# Editing a nanobody against a DUF1643 protein

The target was a DUF1643 domain-containing protein from Actinomycetes.

Target sequence, possibly a single domain: MPTASRRTLVAVLANPPLTDGKRTLRRVALAVELLGFDDVAVANLFSVPSHRTDAITELGAAEDGWLAARESLETCLGAGDGVLLAYGATSPSGEARVQFRQQVAWLQHRITAQDLPTWHVGDGPRHPSRWQRWTYRAHPDVPFAQALRDSLVPVQVDYVWPATRFERASRGDKTPLGRANSKAQRVEKIDVQAQAN

Starting nanobody, numbered sequentially along the chain: QVQLVESGGGLVQPGGSLRLSCAASGSLGIVLTVGWYRQAPGEQRESVASMLLSGITKYADSVKGRFTISRDNAKNTVALQMNSLKPEDTAVYYCHARIYRSGRNYDYWGQGTQVTVSS

Computed backbone of the complex, before any changes:
């Protein structure tokens, strides 16, 4: 059904939580309000849930989980009015790093093609579990909400995907195109993996 | 699967009040957004009031100060208190929820409840 006057922010996290993830999503909802959006949709770079700090390094070595996430990413980006990059500032290691870099490049291409305004917290696509620590260090004398407002910065996303590279990436080609970035983190319980650096 | 059921609509005179209620049942995930839309005949459906997971509320300018959205998490209900009603508030009111479950977003809509403001 058509709707009027509602702007949606697409929050891109690393992967789904095995538990509820409510604390992470409450922080995302605060960023939605601070950026002036009315609604939120949540998408993930990688489709497979995890509860271990290094699980994406193991589970993300194969292309399957990355490719499976693209339908949801496309749907969310197509219906969205802006993007919050929150999948973590640290890339996985090993074979998963190649897949991660390809996925980030693919995402950047889609954002560029749709000319979507984009933000992240601080100096990279920091996972929400790291926002309080980051903002406390950057803005130590103000409440978290104000510090977060001051740390949400626009991001220039400008990427052109080569036709042969995109075709090979969708078939599991291991040759990366873009910069890798990190894995998901869950704030409440176990997720320190994404932002060890 | 989630079901949303609205209640509380009806006929009221200008200046009157109504309280809409929306009861949610089923396999609830995390409710990212919940709120109310309305649609008058021949018009597009518009957002009236919403509440994000954080508790932050948003209102259309035309209802600000007159309508209040509230949530009862124990009963899985969302209410819209509508005061100082005007004829232009006449519409079918729909409950909406966006739910995040198993890594995916789902939008659910109620069937709607008619609100008529007329002398």
């Amino acid at each position: 059904m058509p709707t009027a006057s509602r702007r949606t922010l697409v929050a891109v996290l690393a992967n789904p939580p095995l538990t509820d993830g409510k604390r992470t999503l409450r922080r995302v909802a605060l960023a939605v309000e601070l950026l002036g959006f009315d609604d939120v949709a949540v998408a993930n770079l990688f489709s497979v849930p995890s509860h271990r700090t290094d699980a994406i390094t193991e589970l993300g070595a194969a292309e399957d989980g990355w490719l499976a996430a693209r339908e949801s990413l496309e749907t969310c980006l197509g219906a969205g009015d802006g993007v919050l990059l929150a999948y973590g500032a640290t890339s996985p290691s090993g074979e998963a790093r190649v897949q991660f870099r390809q996925q980030v490049a693919w995402l950047q291409h889609r954002i560029t093609a749709q000319d979507l305004p984009t933000w992240h917290v601080g100096d990279g696509p920091r996972h929400p579990s790291r926002w309080q620590r980051w903002t406390y260090r950057a803005h130590p004398d103000v409440p978290f909400a104000q510090a977060l407002r001051d740390s949400l910065v626009p991001v220039q996303v400008d990427y052109v995907w080569p036709a042969t590279r995109f075709e090979r990436a969708s078939r599991g080609d291991k040759t990366p195109l873009g910069r890798a970035n990190s894995k998901a983190q869950r704030v409440e319980k176990i997720d320190v993996q994404a932002q060890a650096n | 699967q989630v079901q949303l059921v609205e209640s509380g609509g009806g006929l009221v005179q200008p200046g009157g009040s109504l309280r809409l209620s929306c009861a949610a049942s089923g396999s609830l995930g995390i409710v990212l957004t919940v709120g109310w839309y309305r649609q008058a005949p021949g018009e597009q459906r518009e957002s009236v009031a919403s509440m994000l997971l954080s508790g932050i509320t948003k209102y259309a300018d035309s209802v600000k100060g007159r309508f209040t959205i509230s949530r009862d998490n124990a009963k899985n209900t969302v209410a819209l208190q509508m005061n100082s009603l005007k004829p232009e508030d006449t519409a079918v009111y729909y409950c909406h929820a966006r739910i995040y479950r198993s890594g995916r977003n789902y939008d659910y809509w109620g069937q709607g409840t008619q609100v008529t403001v007329s002398s």

All structures and outcomes here are a computer model's predictions, not experimental measurements.

## 1. S50N

The binder's S50, in CDR2, only grazed target loop residues R6 and D38. Replacing it with asparagine was predicted to stabilize the complex, and this variant became the working design. N50 packed against R6 and hydrogen-bonded to the D38 backbone, while the binder's A49 gained a backbone hydrogen bond to R6. The longer, neutral amide probably helped reach the target, although a few contacts elsewhere were lost.

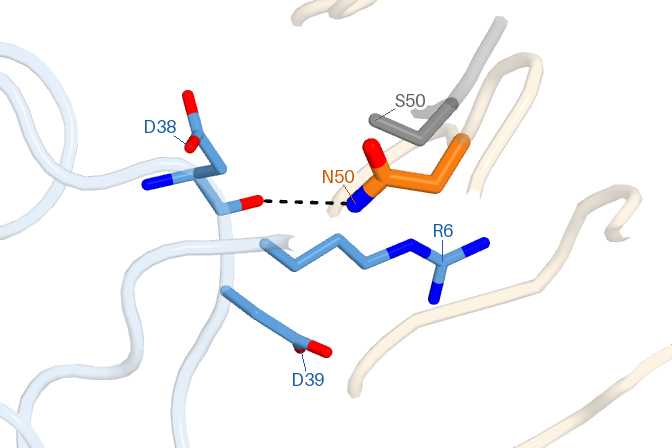
S50N beside target R6, D38 and D39, with the old side chain in gray, the new one in orange and target residues in blue. Here and below, any dashes link polar atoms that lie close in one sampled model; some don't hold up in repeat predictions, and the text doesn't count them.

## 2. I56G

I56, also in CDR2, rested against E33 on a target helix. With glycine there, computed binding went up, and the edit was kept. G56 hardly reached E33, but in CDR1, L32 picked up target L25 and V40, and T33 hydrogen-bonded to target D39. Removing a branched hydrocarbon from beside a carboxylate may have let the binder settle differently, at the price of some contacts with R6.

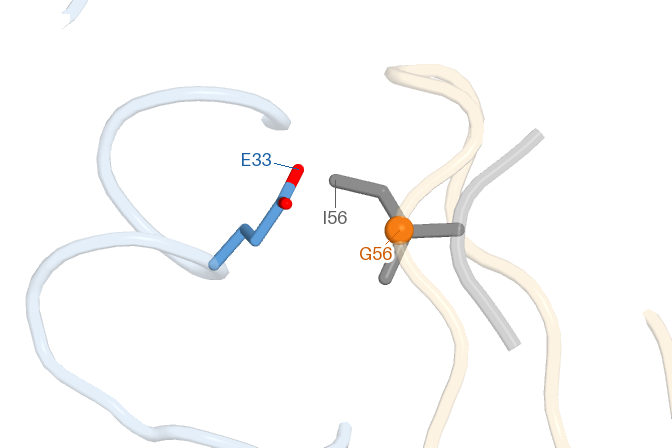
I56G next to target E33.

## 3. S54Y, H96Y, Y100M and G103L

In CDR2, S54 touched target A29 and L30 and hydrogen-bonded to E33. In CDR3, Y100 packed on target L25 and V42 and hydrogen-bonded to N44, while H96 brushed R6 and G103 brushed P16 and N44.

The calculation strongly disfavored the four edits together. Y54, Y96 and L103 all found new contacts, but the pose shifted, M100 lacked the bond to N44, and the binder's I30 left target D20 and G21. The added bulk may have displaced the binder, though no single edit could be blamed.

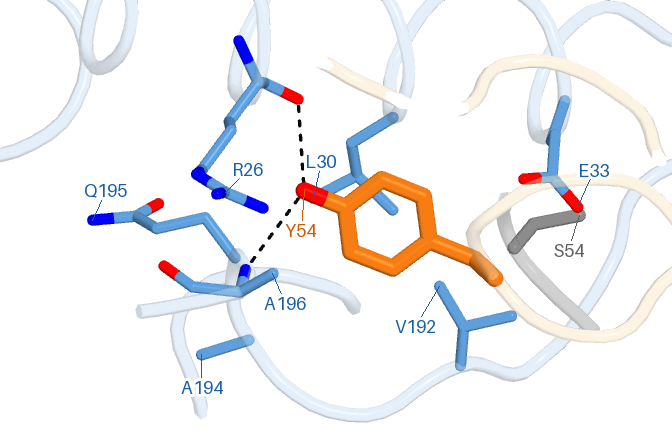
S54Y near target R26, L30 and E33, with the earlier binder overlaid on the variant's pose.

## 4. R98A

R98 in CDR3 formed a salt bridge with target D39 and a hydrogen bond to the V40 backbone, while lying near the like-charged R6. The alanine variant scored far below the working design, and no reliable pose emerged. Arginine's grip on this target strand, which a methyl group cannot reproduce, apparently outweighed any repulsion from R6.

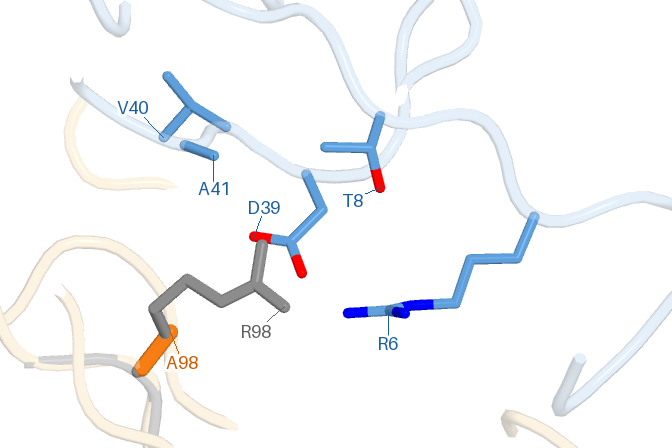
R98A overlaid on the working design's pose, near target R6, D39 and V40.

## 5. N50E, L53F, Y100H and N105P

By now the binder's N50 only skimmed target D38, and L53 in CDR2 lay against L25 and R26. Y100 contacted target L25, V42 and N44, while N105 in CDR3 packed on A41 and V42 and hydrogen-bonded to the V42 backbone.

Computed binding fell sharply. In a shifted pose, E50 had no consistent partner, F53 lay further along the helix, H100 missed N44 and P105 touched D39 instead. Lost hydrogen bonds and a new acid near D38 were both plausible causes, but this variant could not separate them.

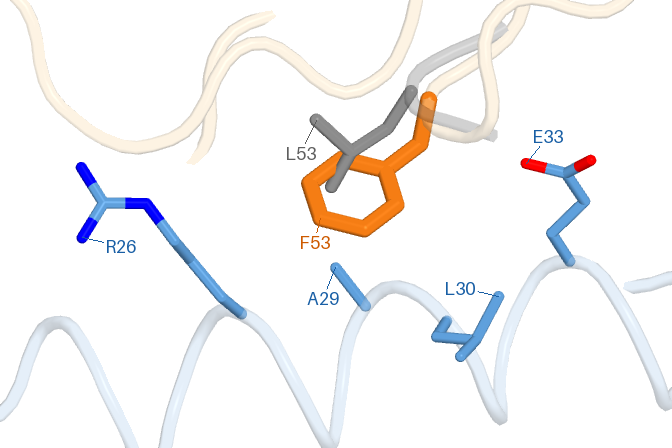
L53F among target R26, A29, L30 and E33, with the earlier binder overlaid on the variant's pose.

## 6. N50S

This edit restored the original serine where N50 was making only marginal contact with target D38. The variant scored level with the working design, so N50 stayed. S50 packed on target R6, and the binder's S47 and A49 regained hydrogen bonds to it. Asparagine's earlier advantage thus seemed to depend on context: with G56 present, either small, neutral polar residue served.

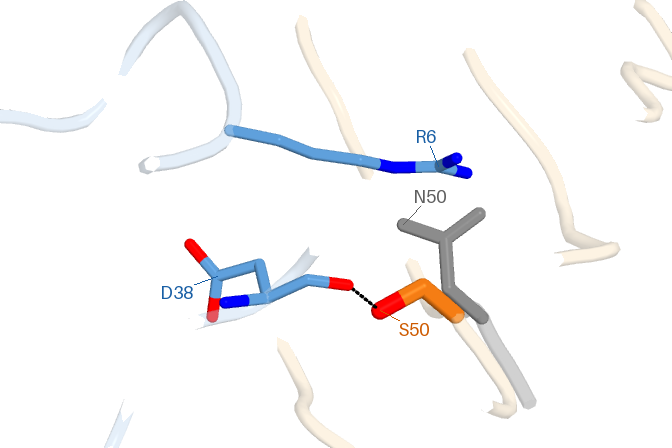
N50S beside target R6 and D38.

## 7. L32F, L52I, L53V and G56S

The binder's L32 sat on the nonpolar patch of target L25, V40 and V42. In CDR2, L52 touched target V32, E33 and D39, L53 touched L25 and R26, and G56 barely met E33.

The combination was predicted to destabilize the complex greatly. F32 kept the patch and S56 hydrogen-bonded to E33, but I52 retained only E33 and V53 merely grazed A29. The binder's S54 also lost its packing on target A29 and L30. Weaker CDR2 packing along the helix was a likely cause, though no edit was isolated.

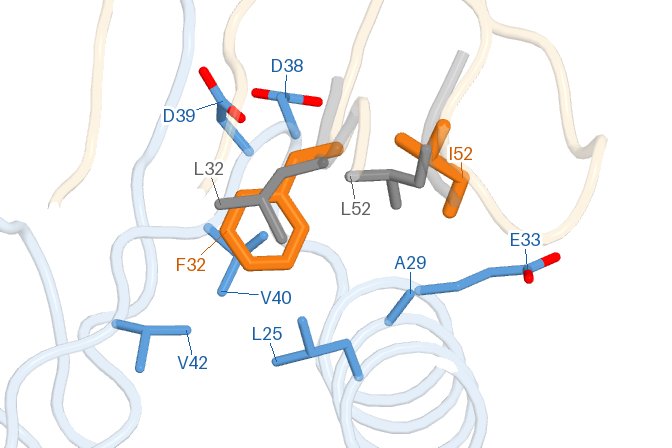
L52I and L32F with target L25, E33, D39, V40 and V42.

## 8. Y100R

The binder's Y100 laid its ring on target L25 and V42 and hydrogen-bonded to N44. Arginine was heavily disfavored by the calculation, which could not place the binder with confidence. A flexible, charged side chain was presumably a poor substitute for a ring that both covered nonpolar surface and presented a hydroxyl.

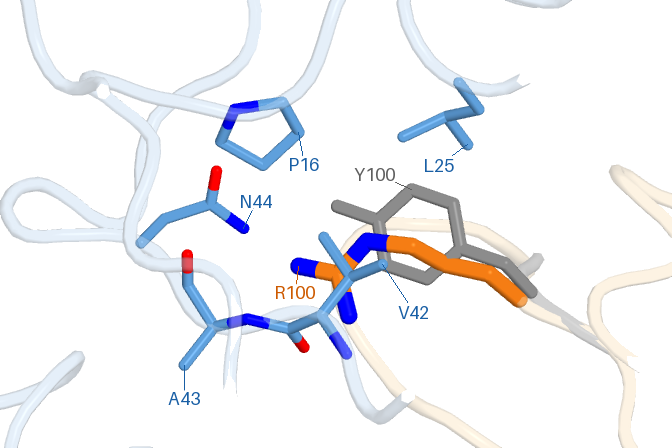
Y100R overlaid on the working design's pose, near target L25, V42 and N44.

## 9. T33V

The binder's T33 packed on target D39 and hydrogen-bonded to it. Valine, similar in shape but without the hydroxyl, left computed binding essentially unchanged and was not kept. V33 only brushed target R6, D38 and D39, while the binder's S47 and N50 gained contacts with R6. Either the lost bond mattered little or these gains offset it.

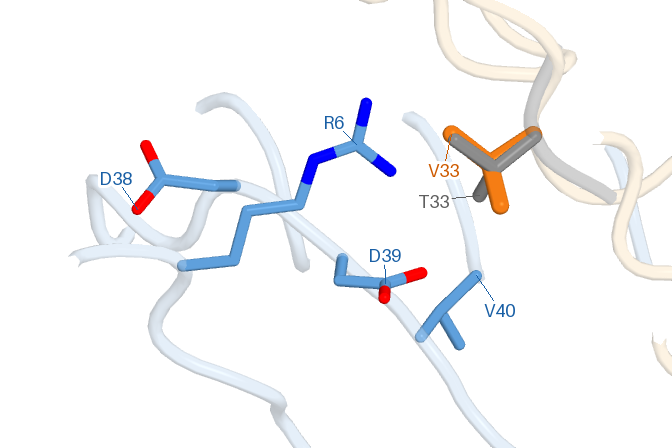
T33V near target R6, D38, D39 and V40.

## 10. I30V, T33S, V34E and K58S

In CDR1, I30 covered target D20, G21, K22 and L25, T33 bonded to D39, and V34 had no lasting target contact. K58 in CDR2 formed a salt bridge with target D38 and a hydrogen bond to the G36 backbone.

This variant scored above the working design and replaced it, carrying all four edits forward. V30 kept every partner except G21, S33 still bonded to D39, S58 hydrogen-bonded to D38, and E34 made no steady contact. The binder's S47 and A49 again bonded to target R6. Smaller side chains may have allowed a better fit against the target's loops, but the gain belonged to the set as a whole.

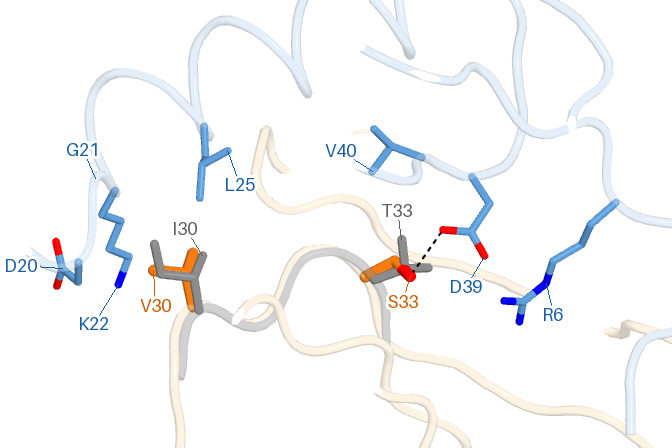
I30V and T33S with target D20, G21, K22, L25 and D39.

## 11. N50D

In the new working design, N50 packed on target R6 and hydrogen-bonded to both R6 and the D38 backbone. Aspartate was predicted to destabilize the complex. The binder adopted a different pose, with D50 making no stable contact. Although an acid might seem a good partner for R6, it cannot donate a hydrogen bond as the amide can, and target D38 and D39 probably repelled it.

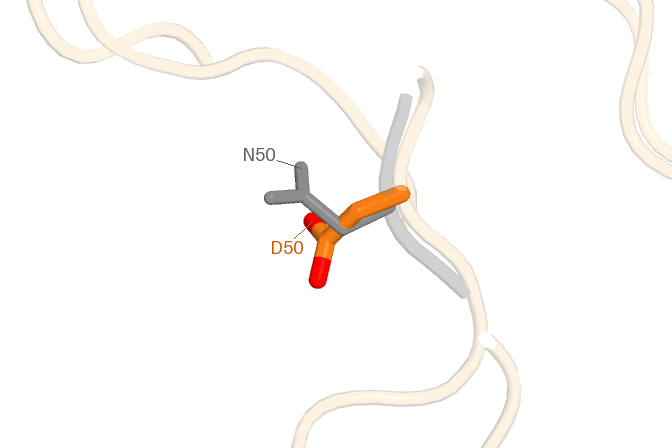
N50D, with the earlier binder overlaid on the variant's pose and no target residue near enough to draw.

## 12. L32I

The binder's L32 still spanned target L25, V40 and V42. Its isomer was neither favored nor disfavored by the calculation, and leucine was retained. I32 held L25 and V40 but not V42, suggesting that the patch tolerated some change in the shape of an aliphatic side chain.

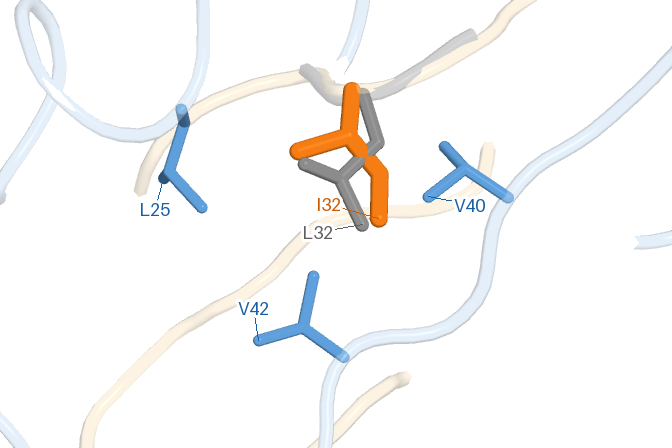
L32I against target L25, V40 and V42.

## 13. R98L

The binder's R98 was still paired with target D39 and the V40 backbone. With leucine, computed binding dropped steeply. L98 scarcely touched V40, the pose shifted, and the binder's S47 and A49 lost their bonds to target R6. Taken with R98A, this implied that the site needed arginine's reach and charged, hydrogen-bonding tip, for which nonpolar bulk was no replacement.

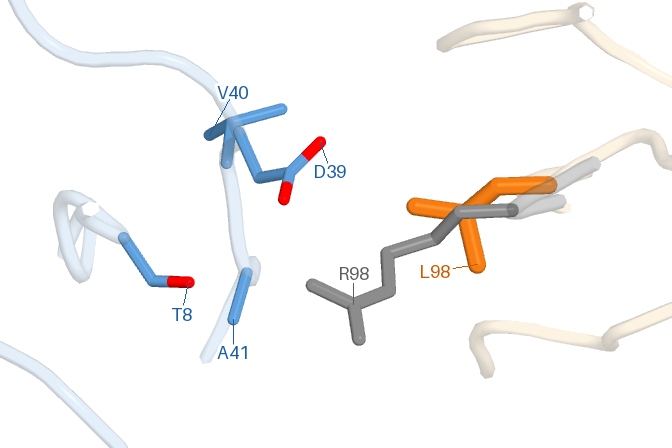
R98L near target T8, D39, V40 and A41.

## 14. L53I

The binder's L53 packed on target K22, L25 and R26, and its backbone hydrogen-bonded to R26. The isoleucine variant scored about the same as the working design and was not adopted. I53 kept its packing on L25 and R26 but lost K22 and the backbone bond, so covering the former pair may have been enough.

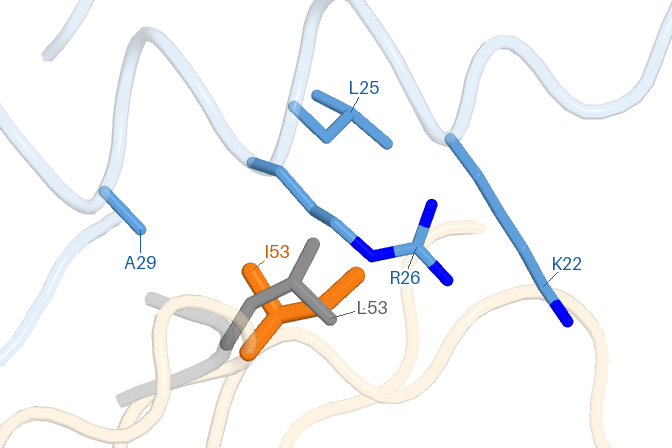
L53I against target K22, L25, R26 and A29.

## 15. L32M, L53W, G56Y and N105W

The binder's L32 occupied the target's nonpolar patch, L53 lay along K22, L25 and R26, and G56 just reached E33. N105 packed on target A41 and bonded to the V42 backbone.

The calculation disfavored this set by a wide margin and gave no trustworthy pose. Three large aromatic residues arriving together could have crowded the interface, but without a dependable structure that remained a guess.

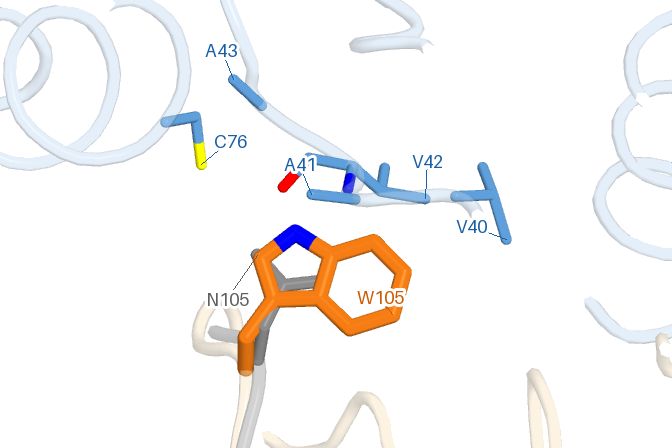
N105W overlaid on the working design's pose, near target V40, A41 and V42.

## 16. L32Y, S33K, R98A and N105L

All four binder residues faced the same target strand. L32 packed on V40 and V42 as well as helical L25, S33 bonded to D39, R98 held D39 and V40, and N105 contacted A41 and V42.

A large destabilization was predicted. The pose shifted, and Y32 and L105 both touched target V40 but not V42. K33 formed a salt bridge with D39 but sat near R6, which lost its bonds to binder framework residues Y37 and S47. A98 had no steady partner. Since R98A alone had been very damaging, it may have sufficed here, and the new lysine did not rescue the variant.

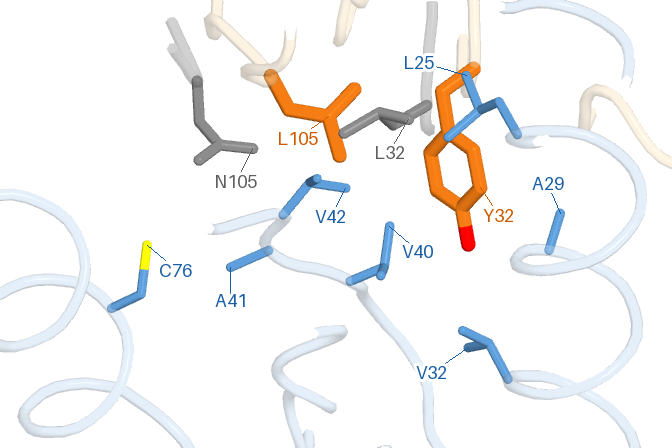
L32Y and N105L with target L25, A29, V40, A41 and V42.

## 17. L53Y

The binder's L53 lay across target K22, L25 and R26. With tyrosine, computed binding held steady, and the working design kept leucine. Y53 packed on the same three residues and hydrogen-bonded to R26. There was evidently room for a ring here, so bulk at position 53 was not in itself a sufficient explanation for the earlier combined losses.

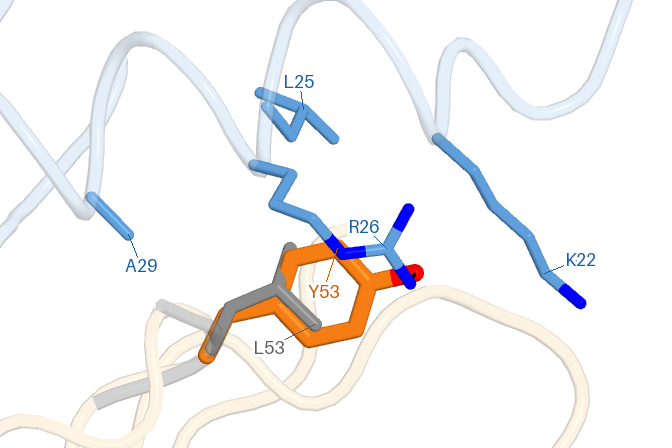
L53Y against target K22, L25, R26 and A29.

## 18. N50E

The binder's N50 linked target R6 to the D38 backbone. The glutamate variant scored far below the working design. As with aspartate, the pose changed and residue 50 found no lasting partner. Both acids being disfavored, where serine and asparagine were accepted, pointed to negative charge near target D38 and D39 as the likely problem.

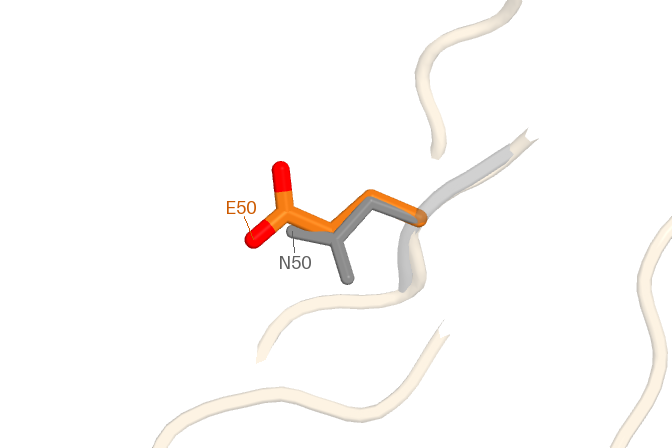
N50E, with the earlier binder overlaid on the variant's pose and no target residue near enough to draw.

## What the predictions favor against this target

The best design was variant 10, carrying I30V, T33S, V34E, S50N, I56G and K58S. It scored far above the starting nanobody, and its interface was modelled with confidence.

Final sequence: QVQLVESGGGLVQPGGSLRLSCAASGSLGVVLSEGWYRQAPGEQRESVANMLLSGGTSYADSVKGRFTISRDNAKNTVALQMNSLKPEDTAVYYCHARIYRSGRNYDYWGQGTQVTVSS

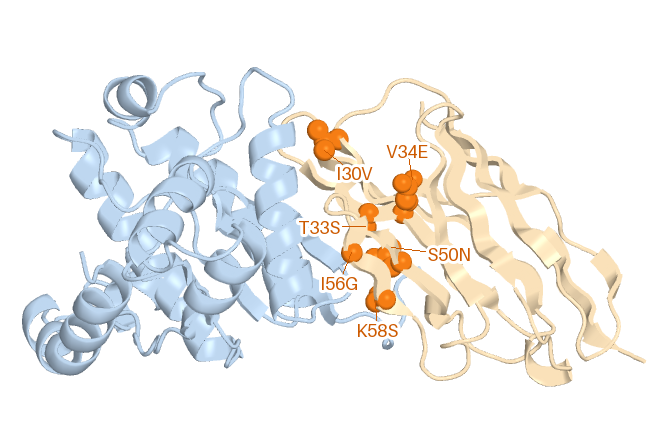
The final complex, with the target in pale blue, the binder in pale orange and side chains that differ from the start as orange spheres.

The predictions pointed most clearly to two CDR3 residues. They favored arginine at binder position 98, pairing with target D39 and the V40 backbone, and tyrosine at 100, covering target L25 and V42 while bonding to N44. The binder's N105 added a hydrogen bond to the same strand, though it was never edited alone.

Around target L25, the model accepted hydrophobic side chains of several shapes: leucine or isoleucine at binder position 32, and leucine, isoleucine or tyrosine at 53. The binder's V30, L52 and S54 completed the contact with the helix, and glycine was preferred to isoleucine at 56, opposite target E33.

Near target R6, D38 and D39, the best design used small, neutral polar residues, S33, N50 and S58, with framework Y37, S47 and A49 and CDR3's H96 also bonding to R6. Position 33 tolerated valine too. The predictions argued against an acid at binder position 50, a nonpolar residue at 98 and arginine at 100. Variants that introduced several bulky residues at once also fared poorly, even when those residues found new contacts.